The target was a TPM domain-containing protein from Qipengyuania.

Target sequence: MRRLSHIVYGPLVFGAALVGCLDQSQADPAPVAVEESRPAPSVELLGPVSDHANLLTPAAEQAIAQKLIDLEKATGHQMVVVTVGSLKGREIADYTTDLGNAWGIGRAGVDDGVILLVAPNERRVRIAVGYGLEEVLPDEFCSAVIQDSILPHFRQDDYLAGIAAGTDALVGRLRKQS

Starting binder: QRPKSDFELFEEWLERSRRGGEAALQALDVSEEEKERYREALARSRYDPNAYYYLYMFSRAYRARQRQRRRRQ

Predicted complex (target, then binder):
């Protein structure tokens, strides 16, 4: 969620201090109403595809975005693709996790989010998978997607083809296993 | 009576947002920067899946926040 995202506050964390105005229900105690605070995301959420490194043509971006929307409509699982110009010296695993939390990727309580993050300048790629999808997208499958579907294209400087191939492999698995 | 899906709730939100125009946008409890991003996404939402999905995520987050506020009151 953008600046818009960190002010409109679903399951999100804001950079501001938590503010609660506590009240109690008559029949059952109301949950303590504490405003959850989230760190600001490192980059804006632009949609299912957030291409901040400019690796995709507009047509490819739209096609991939549509596949990800269709996946979520069919399965409930939320997958996003993100490209960044810089990890700013952070480990890609931490960067990706913090981004997914800031954006609220996946359904609360289901934990069915997936993030494909590409950092071309650091030459790194990561697939982050929510707990609810660990059996569907186990580490060995995600590693194989990176090694066999993504990296061969990246080694030829074809980031678009690698992103498209990785997306198709993940979407295909999620549709079949869901 | 099945509960509405997130996408069904969003399509209702989107219809109201389009019908209400600038006045509906200005009524949102968000910053001017966020209103501008919303306006830009709304203009492209019929043909840009990223813009459509951005509004979907906005709507989901906004509705959740408003439910949280009602529980506090």
């Amino acid at each position: 969620m953008r600046r818009l995202s960190h002010i409109v506050y679903g399951p999100l964390v804001f950079g501001a201090a938590l503010v609660g105005c506590l009240d109690q229900s008559q029949a059952d105690p109301a949950p303590v109403a504490v405003e959850e605070s989230r760190p600001a995301p490192s980059v804006e959420l632009l949609g299912p595809v957030s291409d901040h490194a400019n690796l995709l043509t507009p047509a490819a971006e739209q096609a991939i975005a549509q596949k990800l929307i269709d996946l979520e409509k069919a399965t409930g699982h939320q997958m996003v693709v993100v490209t960044v110009g810089s990890l700013k010296g952070r480990e890609i695993a931490d960067y990706t996790t913090d981004l997914g939390n800031a954006w609220g990727i996946g359904r609360a309580g289901v934990d069915d989010g997936v993030i494909l993050l590409v950092a071309p300048n650091e030459r790194r790629v990561r697939i982050a998978v929510g707990y609810g999808l660990e059996e569907v997208l186990p580490d060995e499958f995600c590693s194989a997607v990176i090694q066999d579907s993504i990296l061969p294209h990246f080694r030829q400087d074809d980031y678009l083809a690698g992103i498209a191939a990785g997306t198709d492999a993940l979407v295909g698995r999620l549709r079949k296993q869901s | 009576q099945r509960p509405k899906s997130d996408f069904e709730l969003f399509e209702e939100w989107l219809e109201r947002s389009r019908r209400g125009g600038e006045a509906a946008l200005q009524a949102l409890d968000v910053s001017e920067e966020e209103k501008e991003r919303y306006r830009e996404a709304l203009a492209r939402s019929r043909y840009d899946p990223n813009a459509y999905y951005y509004l979907y995520m906005f709507s989901r987050a906004y509705r959740a926040r408003q439910r949280q506020r009602r529980r506090r009151q």

All structures and binding effects described here were computed rather than measured.

The first design carried the binder swaps Glu34Leu and Arg72Ala. Glu34 had no steady partner, while Arg72 lay against target Val34. Predicted binding was essentially unchanged, and the starting binder remained the current lead. In a shifted pose, Leu34 grazed target Ala33 and Val34, and Ala72 made no lasting contact, suggesting that the arginine's packing was dispensable.

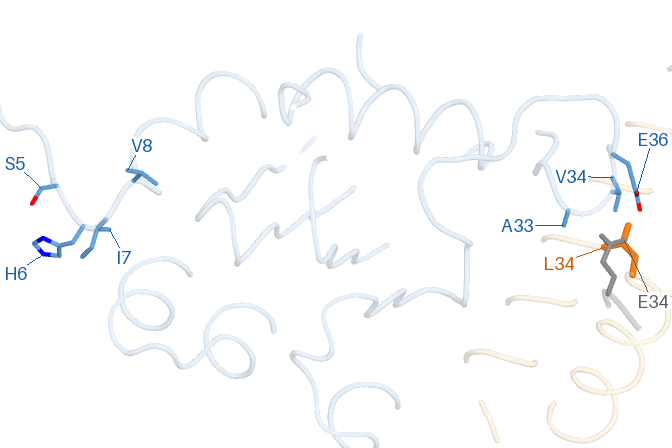
Glu34Leu, with the old side chain gray, the new one orange and target residues, including Ala33 and Val34, blue. The close-ups each come from a single predicted structure, whose polar contacts are dashed; the text goes by what most predictions agree on, which may be fewer bonds.

Phe7Tyr and Glu34Val changed a ring resting on target Glu72 and Lys73, along with the unpartnered glutamate. This design scored about level with the current lead and was not kept. The binder sat differently, with Tyr7 also reaching target Ile69 and Val34 meeting target Glu35 and Glu36, to no evident benefit.

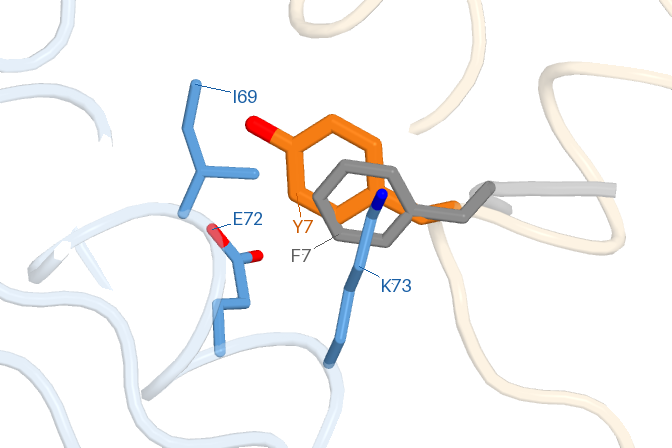
Phe7Tyr beside target Ile69, Glu72 and Lys73.

Next came Tyr52Gln and Phe58Ile. Tyr52 only brushed target Ile69 and Lys73, and Phe58 had no regular contact. Predicted binding was far weaker, and the binder could not be placed reliably. Such sparse contacts did not explain the loss, although either ring might have supported the binder's own fold.

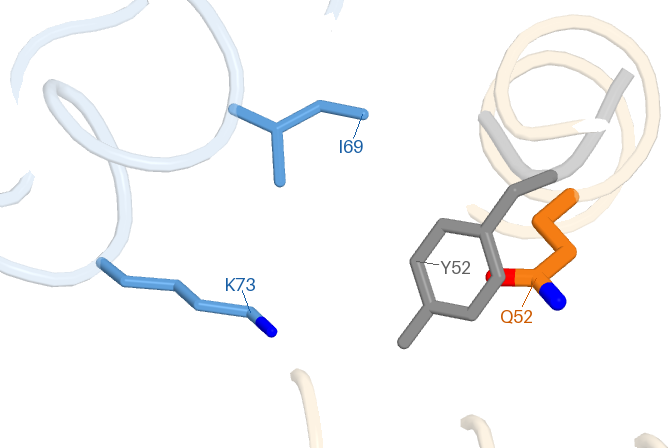
Tyr52Gln near target Ile69 and Lys73.

Gln26Glu, away from the interface, was paired with Tyr53Phe in the binder's fourth helix. Tyr53 lay against target Gly47, Pro48 and Ile69 and hydrogen-bonded to Glu72 and Gln78. The modelled interaction got stronger, and this design became the current lead. Phe53 gave up those hydrogen bonds but, in a shifted pose, added target Leu45 and Val80 to its neighbors. New hydrogen bonds joined the backbone of binder Tyr47 to target Gln62, and binder Arg60 to the backbone of target Gly106. This largely nonpolar pocket probably suited a ring without a hydroxyl, though neither swap was tested alone.

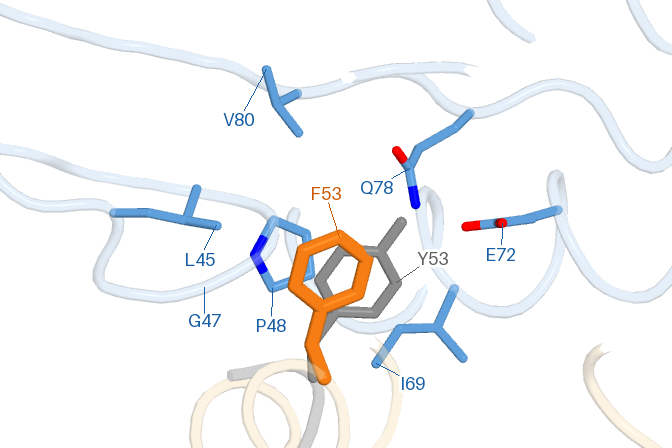
Tyr53Phe among target Leu45, Pro48, Ile69, Glu72, Gln78 and Val80.

Pro49Ser and Asn50Tyr altered the start of that helix, where Pro49 touched target Gln62 and Ala65, and Asn50 met target Leu46 and Gly47 and hydrogen-bonded to Glu61. The pair was computed to be highly unfavorable, leaving no dependable pose. Tyrosine may have been too bulky, or serine may have loosened the proline's packing.

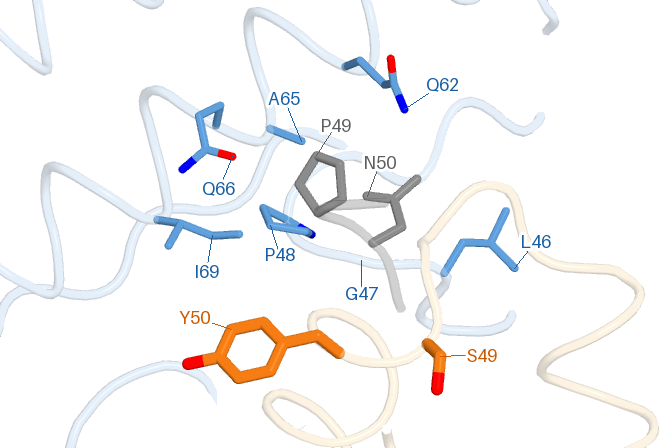
Asn50Tyr and Pro49Ser laid onto the earlier pose, near target Leu46, Gly47, Gln62 and Ala65.

Asp48Val and Tyr54Asn replaced residues without steady target contacts. The design scored far below the current lead, and its placement was uncertain. Lost contacts offered no explanation; perhaps Asp48 had capped the fourth helix or Tyr54 had braced the fold.

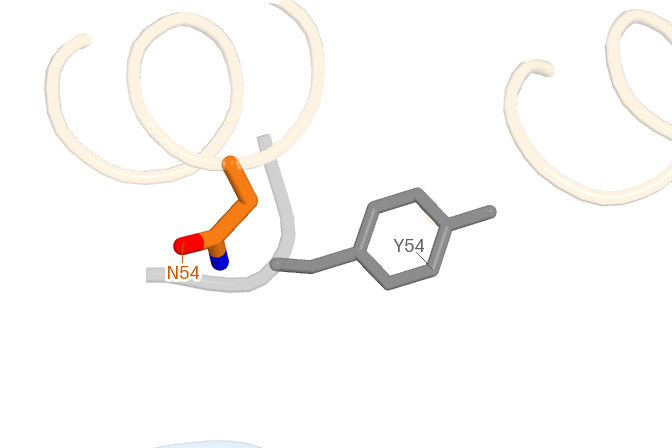
Tyr54Asn laid onto the earlier pose, with no target residue close enough to draw.

Asn50Thr and Met57His changed the asparagine bonded to target Glu61 and a methionine leaning on target Gln78. The modelled interface deteriorated sharply. With the binder displaced, Thr50 hydrogen-bonded to target Gln78, His57 bonded to target Glu72 and touched Lys73, and binder Phe7 left Glu72. The new polar contacts apparently could not replace the original arrangement.

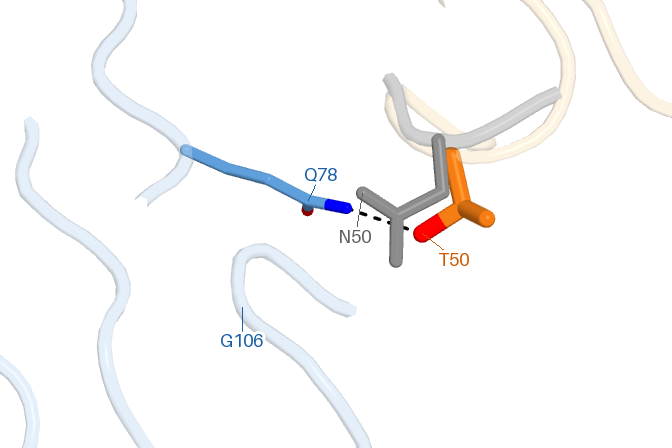
Asn50Thr near target Gln78 and Gly106, with the old binder laid onto the new pose.

Tyr52Phe and Phe53Leu involved adjacent rings, one now against target Ile69 and the other in the pocket by target Pro48 and Val80. Predicted binding was much weaker, and no convincing pose emerged. Leucine may have filled the pocket less well than a flat ring, although losing the Tyr52 hydroxyl could also have mattered.

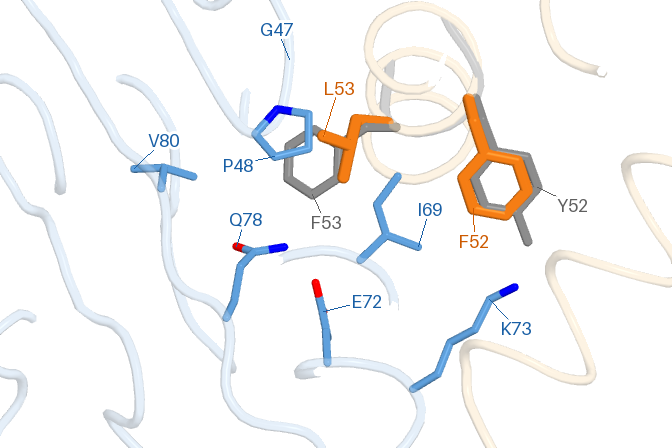
Phe53Leu and Tyr52Phe overlaid on the earlier pose, with target Pro48, Ile69, Lys73 and Val80.

Arg37Phe and Tyr56Arg replaced an arginine salt-bridged to target Glu44 and a tyrosine hydrogen-bonded to target Glu72. The modelled interaction got weaker. Arg56 formed a salt bridge with Glu72, Phe37 skimmed target Val8, and binder Tyr54 met target Tyr9. In the shifted pose, however, binder Asn50 lost target Gly47 and Glu61, which, with the missing Glu44 bridge, plausibly outweighed the gains.

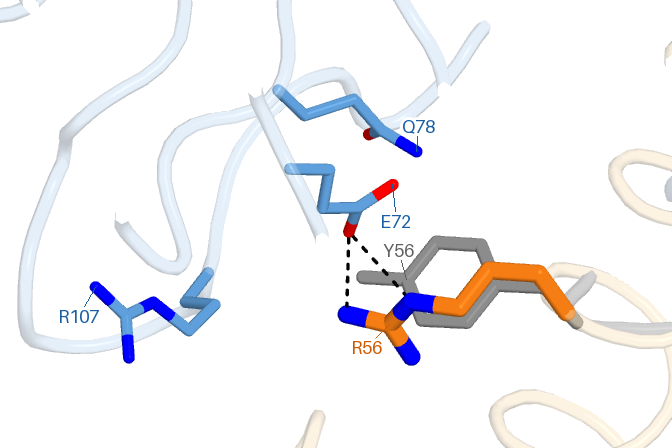
Tyr56Arg with target Glu72, Gln78 and Arg107, the old binder overlaid on the new pose.

Phe7Tyr returned alongside Ala61Phe. In the current lead, Phe7 touched target Ile69, Glu72 and Lys73, while Ala61 had no stable partner. The swaps were computed to be roughly neutral and were not retained. Tyr7 kept the same neighbors, and Phe61 reached target Trp103 and Gly104. Binder Arg60 gained a hydrogen bond to target Gln78 as binder Tyr47 lost its bond to Gln62, so the changes may have offset each other.

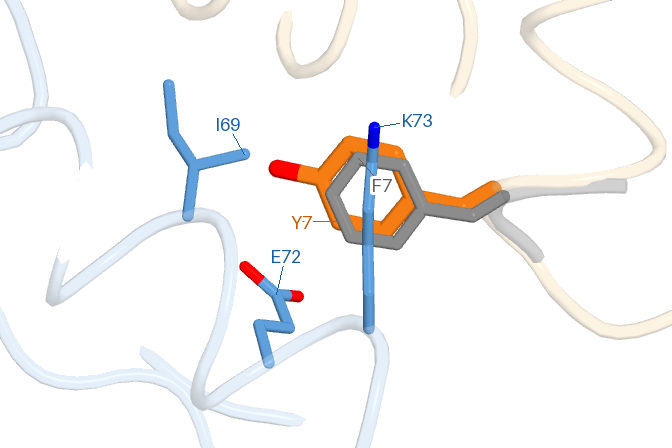
Phe7Tyr alongside target Ile69, Glu72 and Lys73.

Leu9Glu and Asn50Gln changed a leucine outside the interface and the asparagine contacting target Leu46, Gly47 and Glu61. The design scored above the current lead and replaced it. Gln50 kept the Glu61 hydrogen bond, added one to the backbone of target Val49, and nestled against Gly47 and Ala65, although binder Tyr47 lost its Gln62 bond. The extra methylene probably helped the amide reach both partners, but a contribution from Glu9, which made no steady contact, could not be excluded.

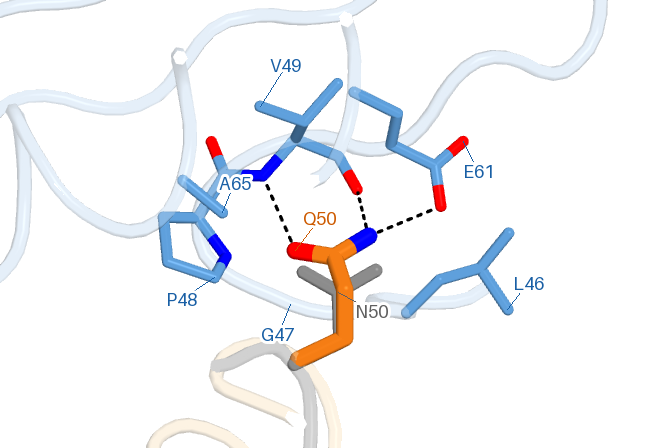
Asn50Gln among target Gly47, Val49, Glu61 and Ala65.

Phe7Leu and Gln50Arg then replaced the ring on target Glu72 and Lys73 and the amide bridging target Val49 and Glu61. Predicted binding became far weaker, without a trustworthy pose. Although arginine could in principle pair with Glu61, it is longer and cannot accept hydrogen bonds as an amide does. Losing the Phe7 ring may also have hurt.

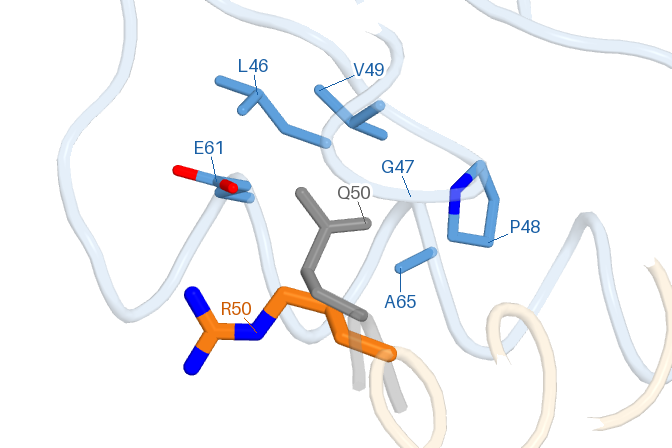
Gln50Arg near target Gly47, Val49, Glu61 and Ala65.

Met57Tyr was combined with Arg60Glu. Met57 rested on target Leu45 and Gln78, and Arg60 hydrogen-bonded to the backbone of target Gly104 and Gly106. This combination was computed to be strongly unfavorable, and no clear binding mode remained. Glutamate cannot donate hydrogen bonds to backbone carbonyls, a likely cause, while the rigid tyrosine may have fitted poorly.

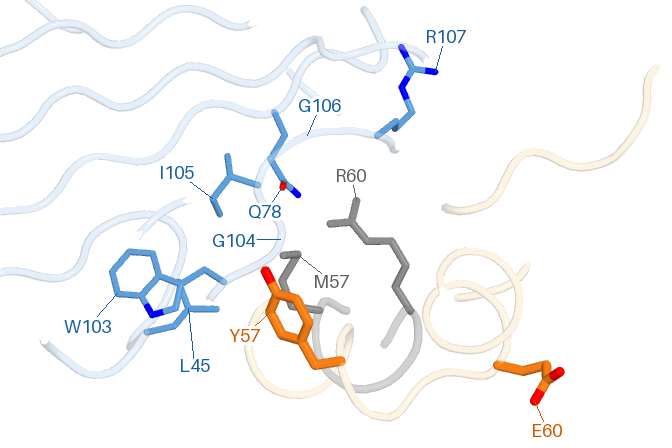
Met57Tyr and Arg60Glu laid onto the earlier pose, by target Leu45, Gln78, Gly104 and Gly106.

Gln50Asn and Phe53Tyr restored the starting residues at the target's Val49–Glu61 site and in its nonpolar pocket. The modelled interface deteriorated greatly. In a shifted pose, Asn50 held both hydrogen bonds but lost target Ala65, while Tyr53 traded target Leu45 and Val80 for bonds to Glu72 and Gln78. Close packing seemed to matter more here than additional hydrogen bonds.

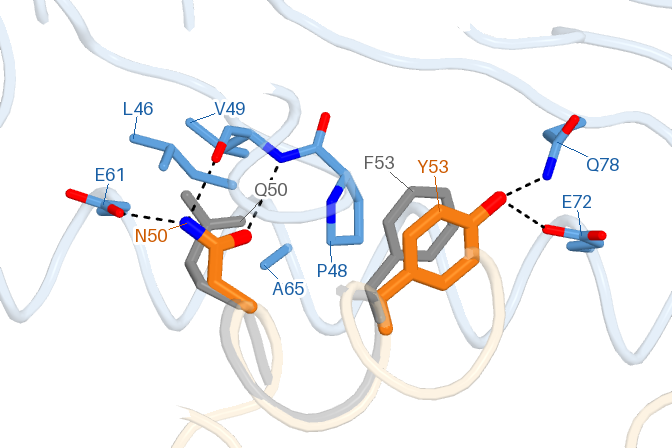
Phe53Tyr and Gln50Asn with target Val49, Glu61, Glu72 and Gln78, the old binder laid onto the new pose.

Another design coupled Phe53Tyr, in the same pocket, with Ala61Arg, at a position lacking contacts. It scored below the current lead. Tyr53 again exchanged nonpolar packing for hydrogen bonds, and Arg61 bonded to the backbone of target Trp103. The loss fitted a preference for phenylalanine, and keeping Gln50 or adding Arg61 may have made it milder than the previous one.

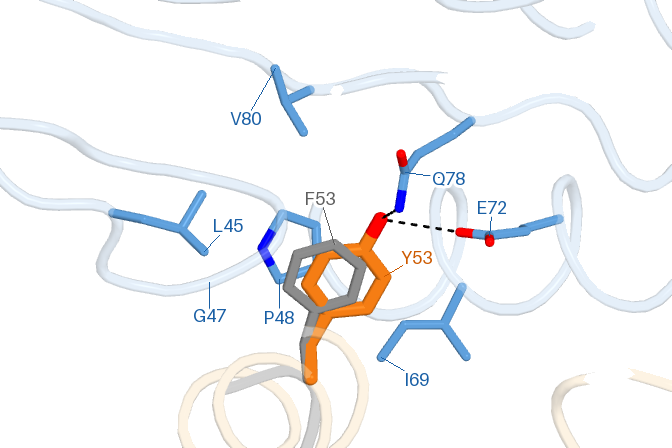
Phe53Tyr among target Leu45, Ile69, Glu72, Gln78 and Val80.

Phe53Leu and Met57Gln changed residues that both touched target Leu45 and Gln78. The modelled interaction got much weaker, with no reliable placement. A second large loss with Leu53 suggested that the pocket needed a ring, though the more polar Gln57 could have shared the blame.

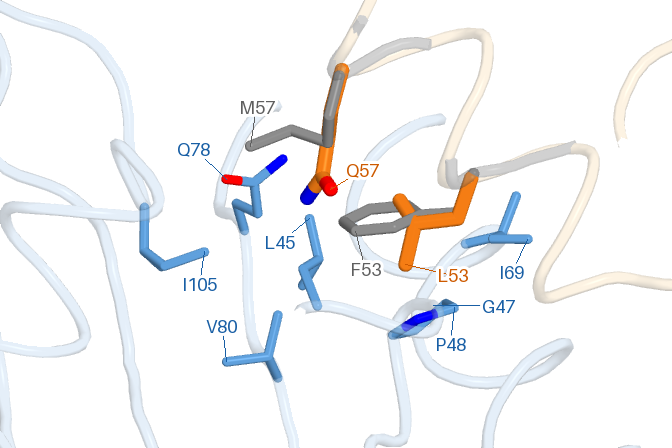
Phe53Leu and Met57Gln overlaid on the earlier pose, near target Leu45, Pro48, Gln78 and Val80.

Tyr52Leu and Gln68Tyr replaced the ring against target Ile69 and a glutamine with no consistent partner. The design scored far below the current lead and had no well-defined pose. Every design lacking Tyr52 had now done badly, hinting at a role beyond its modest contact, although each carried a second swap.

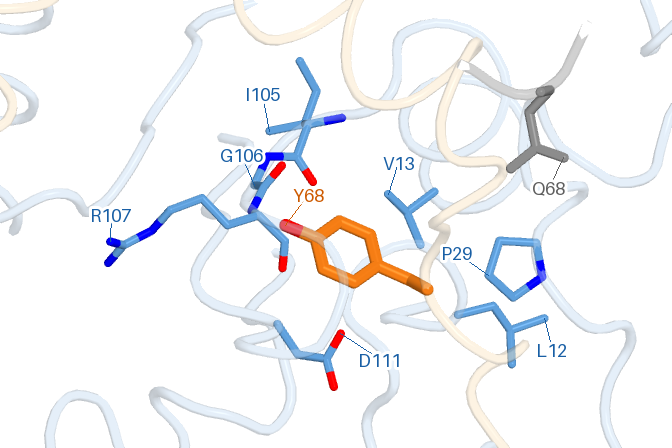
Gln68Tyr laid onto the earlier pose, near target Leu12, Val13, Ile105 and Arg107.

Gln50Asn and Met57Asp shortened the amide bonded to target Val49 and Glu61 and replaced the methionine on target Leu45 and Gln78. Predicted binding was far weaker, and the binder's position was unresolved. A charge beside nonpolar Leu45 was probably costly, perhaps compounded by asparagine's shorter reach.

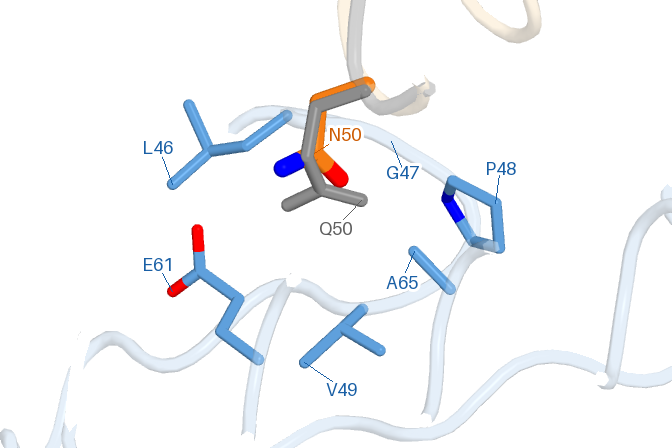
Gln50Asn overlaid on the earlier pose, with target Gly47, Val49, Glu61 and Ala65.

The best design overall carried Leu9Glu, Gln26Glu, Asn50Gln and Tyr53Phe. It scored far above the starting binder, and its interface was predicted with confidence.

Final binder: QRPKSDFEEFEEWLERSRRGGEAALEALDVSEEEKERYREALARSRYDPQAYFYLYMFSRAYRARQRQRRRRQ

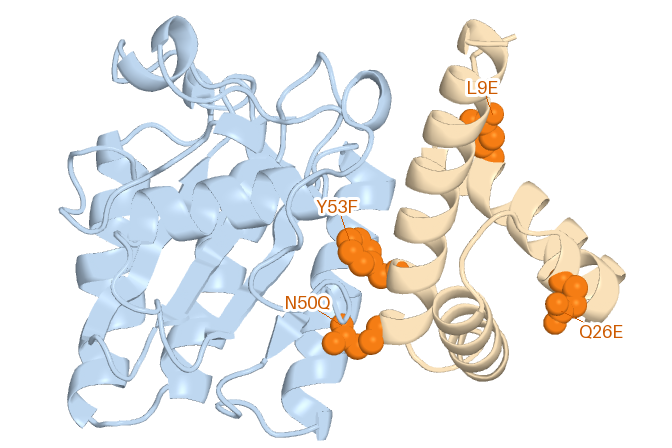
The whole final complex, with the target pale blue, the binder pale orange and side chains that differ from the start as orange spheres.

Against this target, the predictions favored an interface carried by the binder's fourth helix. Position 53 was best served by phenylalanine, in the pocket formed by target Leu45, Gly47, Pro48, Ile69, Gln78 and Val80, and position 50 by glutamine, whose amide spanned target Glu61 and the Val49 backbone. Around them, the favored binder kept Pro49 against target Gln62 and Ala65, Tyr52 against Ile69, Tyr56 bonded to Glu72, flexible, nonpolar Met57 by Leu45, and Arg60 as a donor to the backbone of Gly104 and Gly106. From other helices, an aromatic residue at position 7 covered target Glu72 and Lys73, and Arg37 paired with target Glu44.

Because swaps came in pairs, individual effects remained inferences. With that caution, the predictions argued against leucine or tyrosine at 53, shorter or bulkier residues at 50, polar or aromatic replacements at 57, an acid at 60, and removing the fourth helix's aromatic residues, even those making little contact with the target.